Minibinder mutations against a DUF1036 domain-containing protein

The target, a DUF1036 domain-containing protein from Pseudomonadota: MHPLAIDETSSAIEVDPRELYHSTDIEITPNARYRFAASGKWKDSWITCGPEGWWGWLLQKRNRLPGRRVFLLCGVVGKDEKRAFPIGSACEWSAPPEAAEWSDRQLYFFANDWPDKYGNNHPLEPEKGGPLRVVVTRLS

The starting minibinder, 89 residues long: GVRLRLAYVREEEGFVSRIYQVTNEDGEELYAEVSREKESGLFNILVINIFDPDDLDGFTPLAEAANLEGTWDEIVARGVEIIKEKFAQ

Folding the sequences together gives this model.
């Protein structure tokens, strides 16, 4: 696990939607600004979608990041759900100054799903539009 | 026949959901959430067994269709067709 240098872009990370916390090798730097870019598709037992997830109201209330789309690509630092943030297909996000106090600054990804429904999620093969891939760039 | 009633409308950032109740002649009810993304204009359908706006934990998903092109009326008609198939089971 290591921090990104300014202007460094990670290799593509293939995110497994079956994992509550899909591990990266990236350590988040306090106050750093990051750009995330994602593409591809993944699937729960019913829904195939991209990193913006499924637009629909009924399923989203039970999600780990409530009120956001089902299967929205999300990030989280140190497996602390209070530090979760939406990503989608693209976002820029700044690590807060409080991150200097965090004992664990490892970056993880997850598909925004109900906490007890990960067992039926599926990565997809390239011929079906998968896998879901993310690159991370540190901007400052 | 079936009876169709618009039971609920939910405006979200980036999409609108409409929830339709579909009732058959025996009084059985199923529900379809039809959701349209504002930017793409594409629709999703989610069919569920029960809809209670005060208790969103009780429903079970029964069927879905995603990324549909069409008008509201066409997609709602598709949702009703899916529900009619479930009633026939």
């Amino acid at each position: 696990m290591h921090p990104l240098a300014i202007d460094e872009t990670s290799s593509a990370i293939e995110v497994d939607p079956r994992e509550l916390y899909h591990s990266t090798d990236i350590e988040i730097t306090p106050n750093a600004r990051y750009r995330f870019a994602a593409s591809g598709k993944w699937k729960d037992s019913w829904i195939t979608c991209g990193p913006e997830g499924w637009w629909g109201w009924l399923l989203q209330k039970r999600n780990r990041l409530p009120g956001r789309r089902v299967f929205l690509l999300c990030g989280v630092v140190g497996k602390d759900e209070k530090r979760a943030f939406p990503i989608g297909s693209a976002c820029e996000w700044s690590a807060p100054p409080e991150a200097a106090e965090w004992s664990d600054r490892q970056l993880y990804f997850f598909a925004n799903d109900w906490p007890d429904k990960y067992g039926n999620n599926h990565p997809l093969e390239p011929e079906k539009g998968g896998p879901l891939r993310v690159v991370v760039t540190r901007l400052s | 026949g079936v009876r169709l009633r618009l039971a609920y409308v939910r405006e979200e950032e980036g999409f609108v959901s409409r929830i339709y109740q579909v009732t058959n002649e025996d009084g059985e009810e199923l529900y379809a959430e039809v959701s349209r993304e504002k930017e793409s204009g594409l629709f999703n359908i989610l069919v569920i067994n029960i809809f209670d706006p005060d208790d969103l934990d009780g429903f079970t998903p029964l069927a879905e269709a995603a990324n549909l092109e069409g008008t509201w009326d066409e997609i709602v008609a598709r949702g009703v067709e899916i529900i009619k198939e479930k009633f026939a089971q």

The site on the target is rich in tryptophan. Its loops supply Trp46, Ile47, Trp54, Trp55, Gly56 and Arg69, and a helical stretch supplies Trp57, Leu58, Leu59, Lys61 and Arg62. The binder meets them with five strands and adjoining loops.

All structures and binding outcomes here are computed predictions, not measurements. Each candidate carries mutations in the binder and is compared with the working design, the best so far.

Candidate 1. Binder Glu12 lies against target Trp57 and hydrogen-bonds to target Gln60. Binder Glu33 hydrogen-bonds to the target backbone at Trp57 and Leu58, and binder Asn44 does so at Trp55. Would arginine in place of Glu12, lysine in place of Glu33 and tyrosine in place of Asn44 weaken binding? Prediction: Yes, greatly. No reliable bound arrangement emerges. Lost hydrogen bonds are a plausible cause, but no single mutation can be blamed.

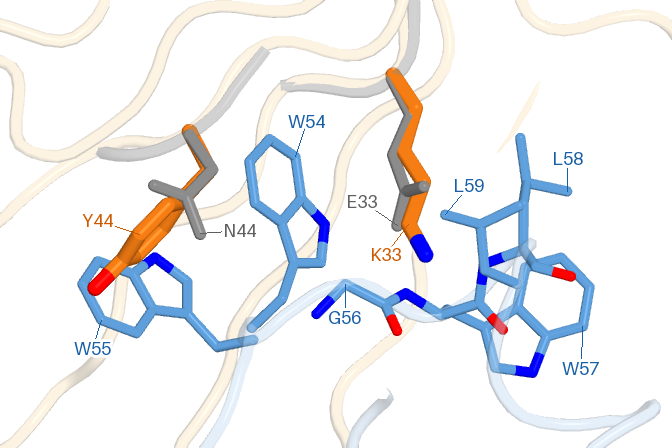
Lysine in place of Glu33 and tyrosine in place of Asn44 are overlaid on the earlier pose near target Trp54 to Leu59, with old side chains gray, new ones orange and target residues blue. In every panel, a dashed line is a polar contact in that particular model; the discussion ignores those that don't recur across predictions.

Candidate 2. Binder Gly14 grazes target Arg69, while binder Glu33 and Asn44 hold the target backbone. With glutamine in place of Gly14, arginine in place of Glu33 and methionine in place of Asn44, does binding go down? Prediction: Yes, it drops sharply. The binder's placement becomes uncertain, perhaps because the same backbone hydrogen bonds are disturbed.

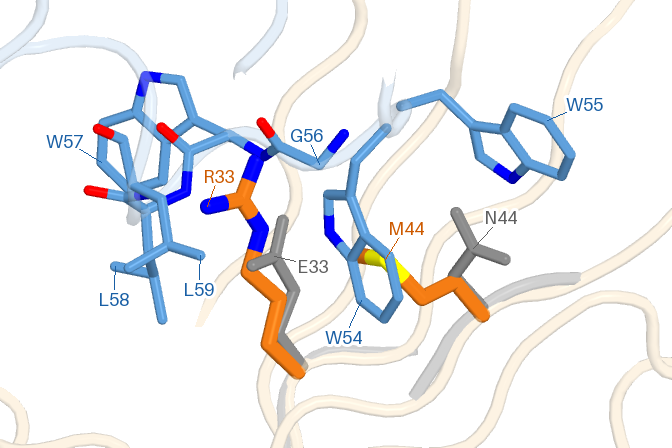
Arginine in place of Glu33 and methionine in place of Asn44, overlaid on the earlier pose near target Trp54 to Leu59.

Candidate 3. Binder Phe15 covers target Trp55, Gly56 and Trp57, and binder Glu64 touches target Trp46 and Trp54. Do valine in place of Phe15 and phenylalanine in place of Glu64 hurt binding? Prediction: No, the pair is essentially neutral, and it is not kept. Val15 reaches only target Trp55, Phe64 adds target Ile47, and binder Glu37 and Asn44 lose some packing. Gains and losses may cancel.

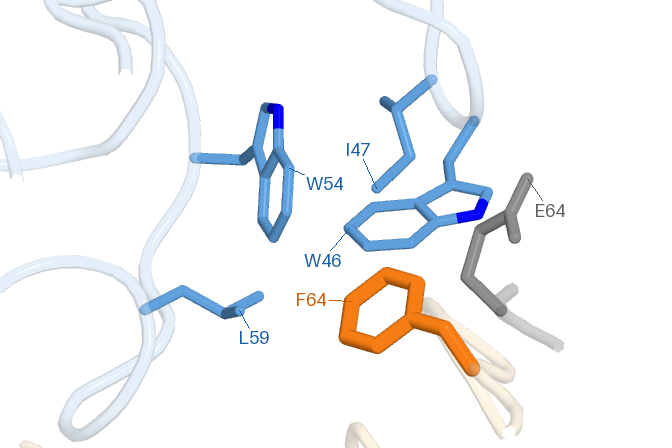
Phenylalanine in place of Glu64, with target Trp46, Ile47 and Trp54.

Candidate 4. Binder Ser35 sits against target Trp55 and hydrogen-bonds to it through its own backbone. What is the outcome of aspartate in place of Ser35? Prediction: Impaired binding. The complex is too uncertain to show new contacts, but a larger, charged group may fit poorly beside the tryptophan ring.

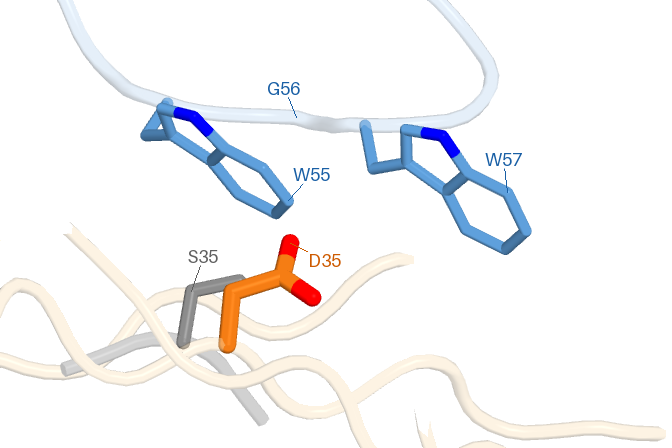
Aspartate in place of Ser35, with target Trp55 to Trp57.

Candidate 5. Binder Glu12 and Asn44 hydrogen-bond to target Gln60 and Trp55 respectively, and binder Leu46 touches target Leu59. Would a design with methionine in place of Glu12, tryptophan in place of Asn44 and glutamate in place of Leu46 bind less well? Prediction: Yes, far less well. No dependable complex is modelled. Removing polar partners and putting a charge beside a leucine could both contribute.

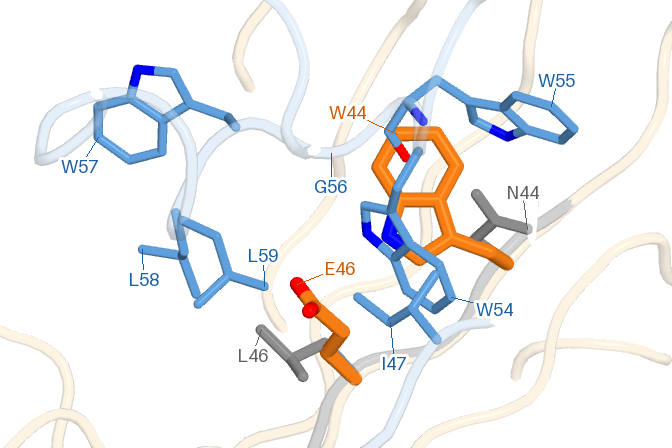
Tryptophan in place of Asn44 and glutamate in place of Leu46, overlaid on the earlier pose near target Trp54, Trp55 and Leu59.

Candidate 6. Binder Ile19 rests on target Trp57 and Leu58, and binder Ala65 brushes target Trp54. With leucine in place of Ile19 and methionine in place of Ala65, does binding fall? Prediction: Yes, it falls. The new contacts are unresolved. Isoleucine's shape may matter, though the methionine could equally be responsible.

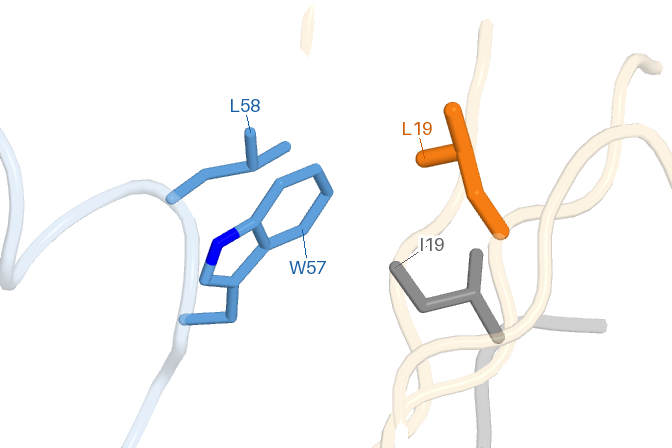
Leucine in place of Ile19, with target Trp57 and Leu58.

Candidate 7. Binder Ser35 adjoins target Trp55. Does asparagine in place of Ser35 hurt binding? Prediction: Yes, binding suffers. The binder cannot be placed reliably. Since neutral asparagine and charged aspartate both lose ground, size is a likelier explanation than charge.

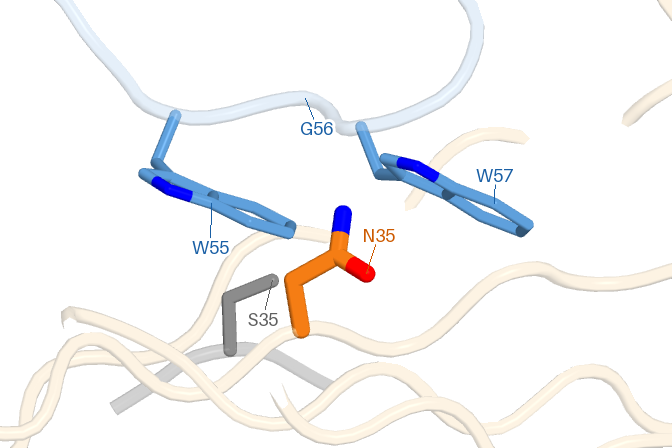
Asparagine in place of Ser35, with target Trp55 to Trp57.

Candidate 8. Binder Glu12 contacts target Trp57 and Gln60. How does methionine in place of Glu12, on its own, affect binding? Prediction: Severely impaired binding. No trustworthy arrangement results. Methionine offers a long side chain without a carboxylate, which suggests that the polar, charged tip matters here.

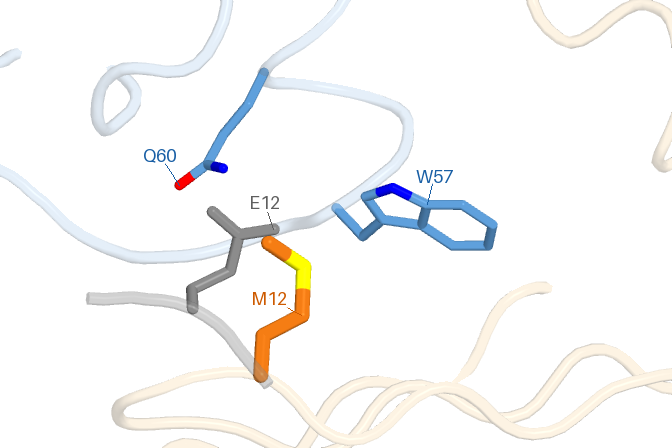
Methionine in place of Glu12, with target Trp57 and Gln60.

Candidate 9. Binder Asn44 touches target Trp54 and Trp55 and hydrogen-bonds to the latter's backbone. Would aspartate in place of Asn44 weaken binding? Prediction: Yes, greatly. The bound geometry is uncertain. Aspartate is nearly the same shape, so the likely cause is its charge or the loss of the amide's hydrogen-bond donor.

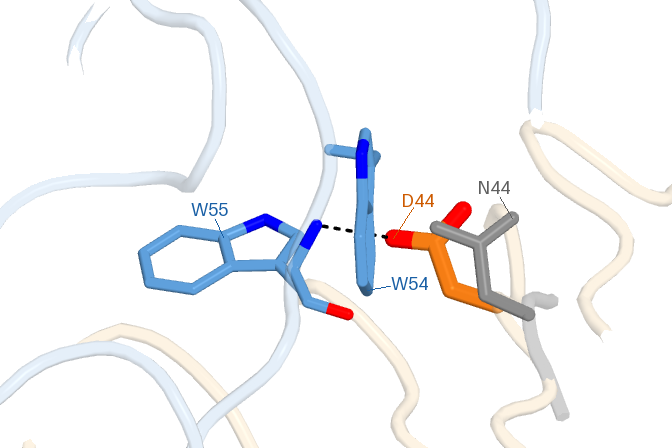
Aspartate in place of Asn44, with target Trp54 and Trp55.

Candidate 10. Binder Ile19 meets target Trp57 and Leu58, binder Pro61 meets target Trp46, and binder Glu64 meets target Trp46 and Trp54. With valine in place of Ile19, alanine in place of Pro61 and aspartate in place of Glu64, does binding go down? Prediction: Yes, steeply. No clear binding mode appears. All three side chains shrink, which may loosen packing, but their effects cannot be separated.

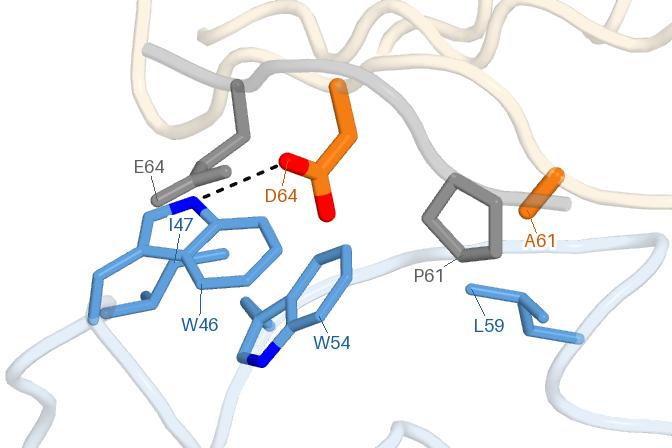
Aspartate in place of Glu64 and alanine in place of Pro61, with target Trp46, Ile47 and Trp54.

Candidate 11. Binder Gly14 only just reaches target Arg69, and binder Phe15 spans target Trp55 to Trp57. Do glutamate in place of Gly14 and alanine in place of Phe15 hurt binding? Prediction: No, they help, and both enter the working design. Glu14 forms a salt bridge with target Arg69, and both new residues touch target Trp55. Binder Glu12 also gains contact with that tryptophan, and binder Glu37 hydrogen-bonds to its backbone. The charge pair and the room left by the ring may both contribute.

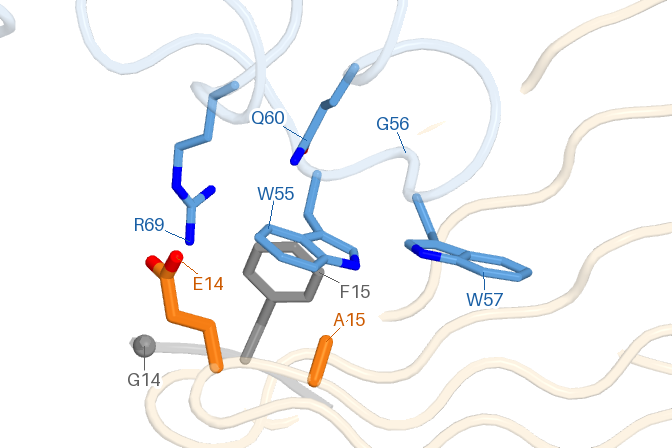
Glutamate in place of Gly14 and alanine in place of Phe15, with target Trp55, Trp57 and Arg69.

Candidate 12. Binder Arg10 lies against target Trp57. What follows from serine in place of Arg10? Prediction: Much weaker binding. The interface can no longer be modelled with confidence. Short, polar serine probably cannot replace the packing surface of arginine's carbon chain.

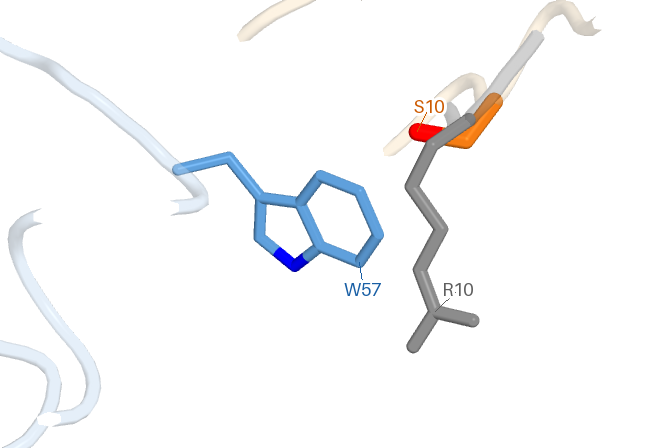
Serine in place of Arg10, overlaid on the earlier pose beside target Trp57.

Candidate 13. Binder Phe59 nestles against target Leu58, Leu59 and Trp114. Would a design with methionine in place of Phe59 bind less well? Prediction: Yes, less well. Met59 retains target Leu58 and Trp114 but loses target Leu59, and binder Arg10 ends up near the like-charged target Lys61. A rigid ring may fill this hydrophobic patch better than a flexible chain.

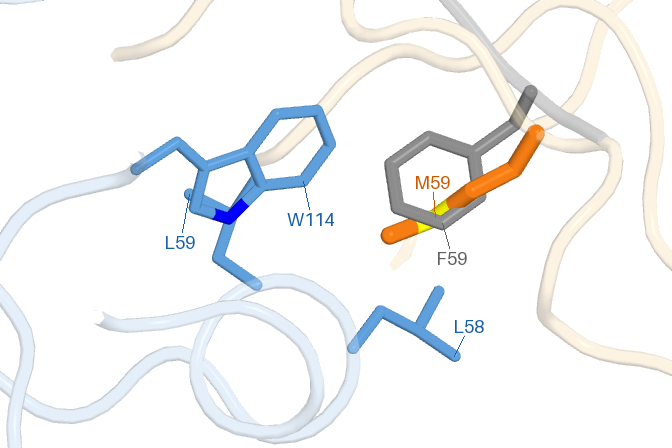
Methionine in place of Phe59, with target Leu58, Leu59 and Trp114.

Candidate 14. Binder Glu64 now touches target Trp46, Ile47 and Trp54, close to the negatively charged target Asp44. With alanine in place of Glu64, does binding go down? Prediction: No, it rises greatly, and the mutation is carried forward. Ala64 keeps all three hydrophobic neighbours, and binder Pro61 gains packing against target Trp46 and Leu59. Relief of charge repulsion is a likely reason. Small size may also count, since phenylalanine removes the charge without a net gain in candidate 3, although alongside another mutation in an earlier design.

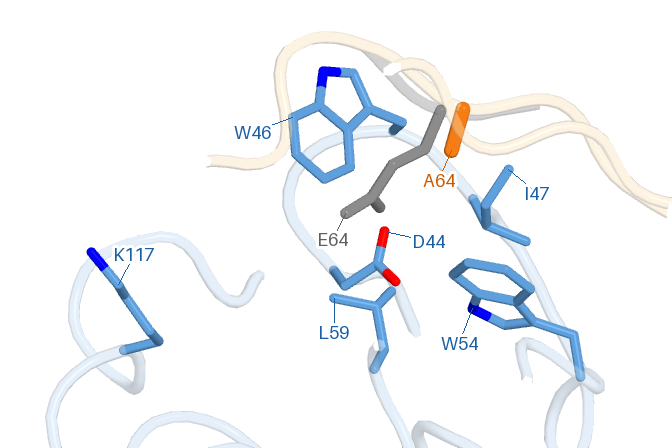
Alanine in place of Glu64, with target Asp44, Trp46, Ile47 and Trp54.

Candidate 15. Binder Arg10 touches target Trp57, binder Ile48 skims target Leu58, and binder Pro61 meets target Trp46, Leu59 and Trp114. Does valine in place of each of Arg10, Ile48 and Pro61 hurt binding? Prediction: No, it helps, and all three join the working design. Val10 still contacts target Trp57, Val48 settles against target Leu58, and Val61 keeps only target Trp46. Binder Ser17 and Glu37 gain hydrogen bonds to target Trp55. Compact hydrophobic groups seem to suit this surface, though no one valine can take the credit.

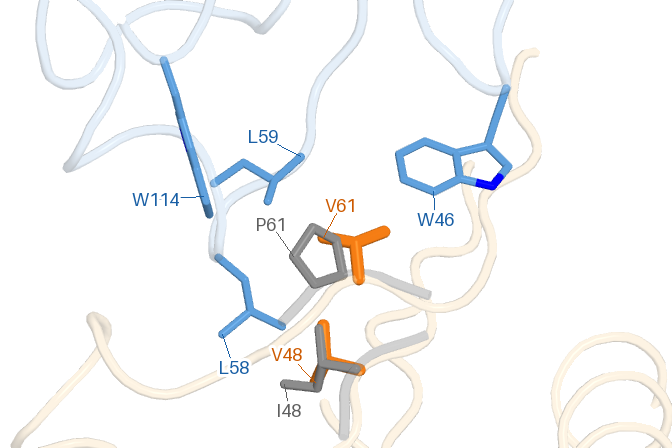
Valine in place of Pro61 and of Ile48, with target Trp46, Leu58, Leu59 and Trp114.

Candidate 16. Binder Phe51 touches target Leu58, and binder Phe59 touches target Leu58, Leu59 and Trp114. What is the outcome of methionine in place of Phe51 and valine in place of Phe59? Prediction: Roughly unchanged binding, so the working design stands. Met51 makes no lasting contact, and Val59 reaches only target Trp114. Binder Leu56 and Val61 pick up the two target leucines, but other packing is lost, so the contacts do not fully explain the result.

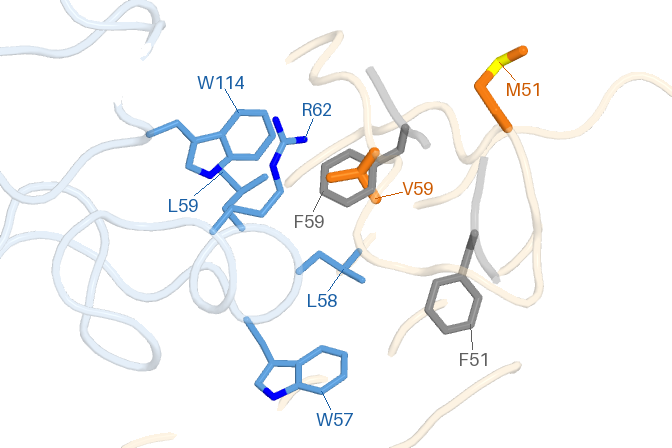
Methionine in place of Phe51 and valine in place of Phe59, with target Leu58, Leu59 and Trp114.

Candidate 17. Binder Glu12 now rests against target Trp55. Would leucine in place of Glu12 weaken binding? Prediction: Yes, it would. Leu12 still touches target Trp55, and binder Asn44 and Ala66 gain contact with target Trp54, so the contacts leave the decline unexplained. As with methionine, losing the carboxylate may be the cost.

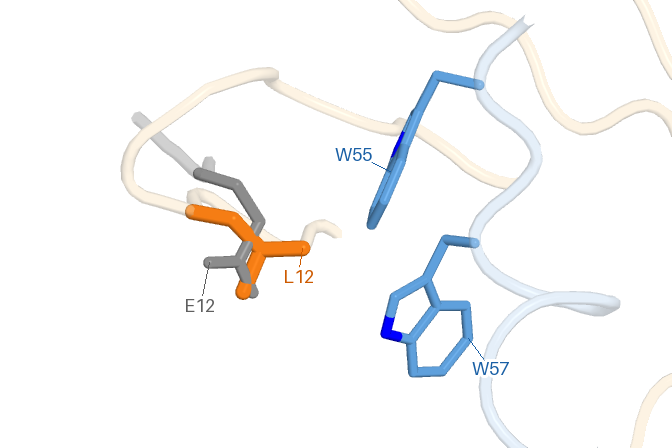
Leucine in place of Glu12, with target Trp55 and Trp57.

The best design overall is candidate 15, which differs from the start by Val10, Glu14, Ala15, Val48, Val61 and Ala64. It has a confidently modelled interface and is predicted to bind far better than the starting design.

Its sequence: GVRLRLAYVVEEEEAVSRIYQVTNEDGEELYAEVSREKESGLFNILVVNIFDPDDLDGFTVLAAAANLEGTWDEIVARGVEIIKEKFAQ

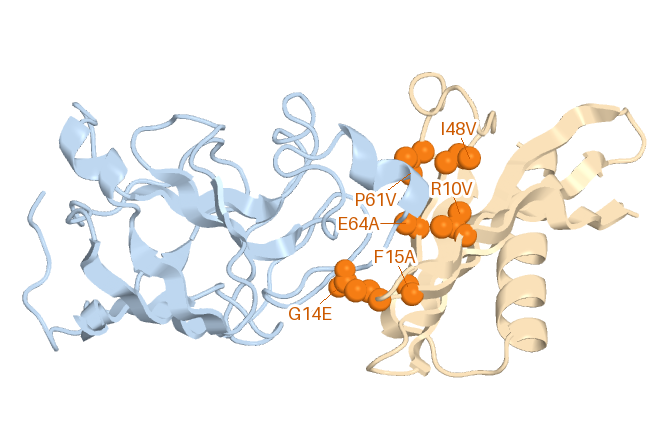
The whole final complex, with the target pale blue, the binder pale orange and the side chains that differ from the start as orange spheres.

Against this target, the predictions favor hydrophobic packing framed by specific polar contacts. Binder Tyr8, Val10, Ile19, Leu46, Val48 and Phe59 cover the target's Trp57, Leu58 and Leu59, while the small binder residues Val61, Ala64 and Ala66 meet the patch formed by target Trp46 and Ile47. Binder Glu33, Glu37 and Asn44 hydrogen-bond to the target backbone, and binder Glu14 and Glu37 pair with target Arg69.

The firmest predictions come from single mutations in the binder. They favor glutamate at 12, serine at 35, asparagine at 44, alanine at 64 and, at 59, phenylalanine over methionine. They argue against a short polar side chain at 10, a hydrophobic one at 12, extra bulk at 35, and a negative charge at 44 or 64.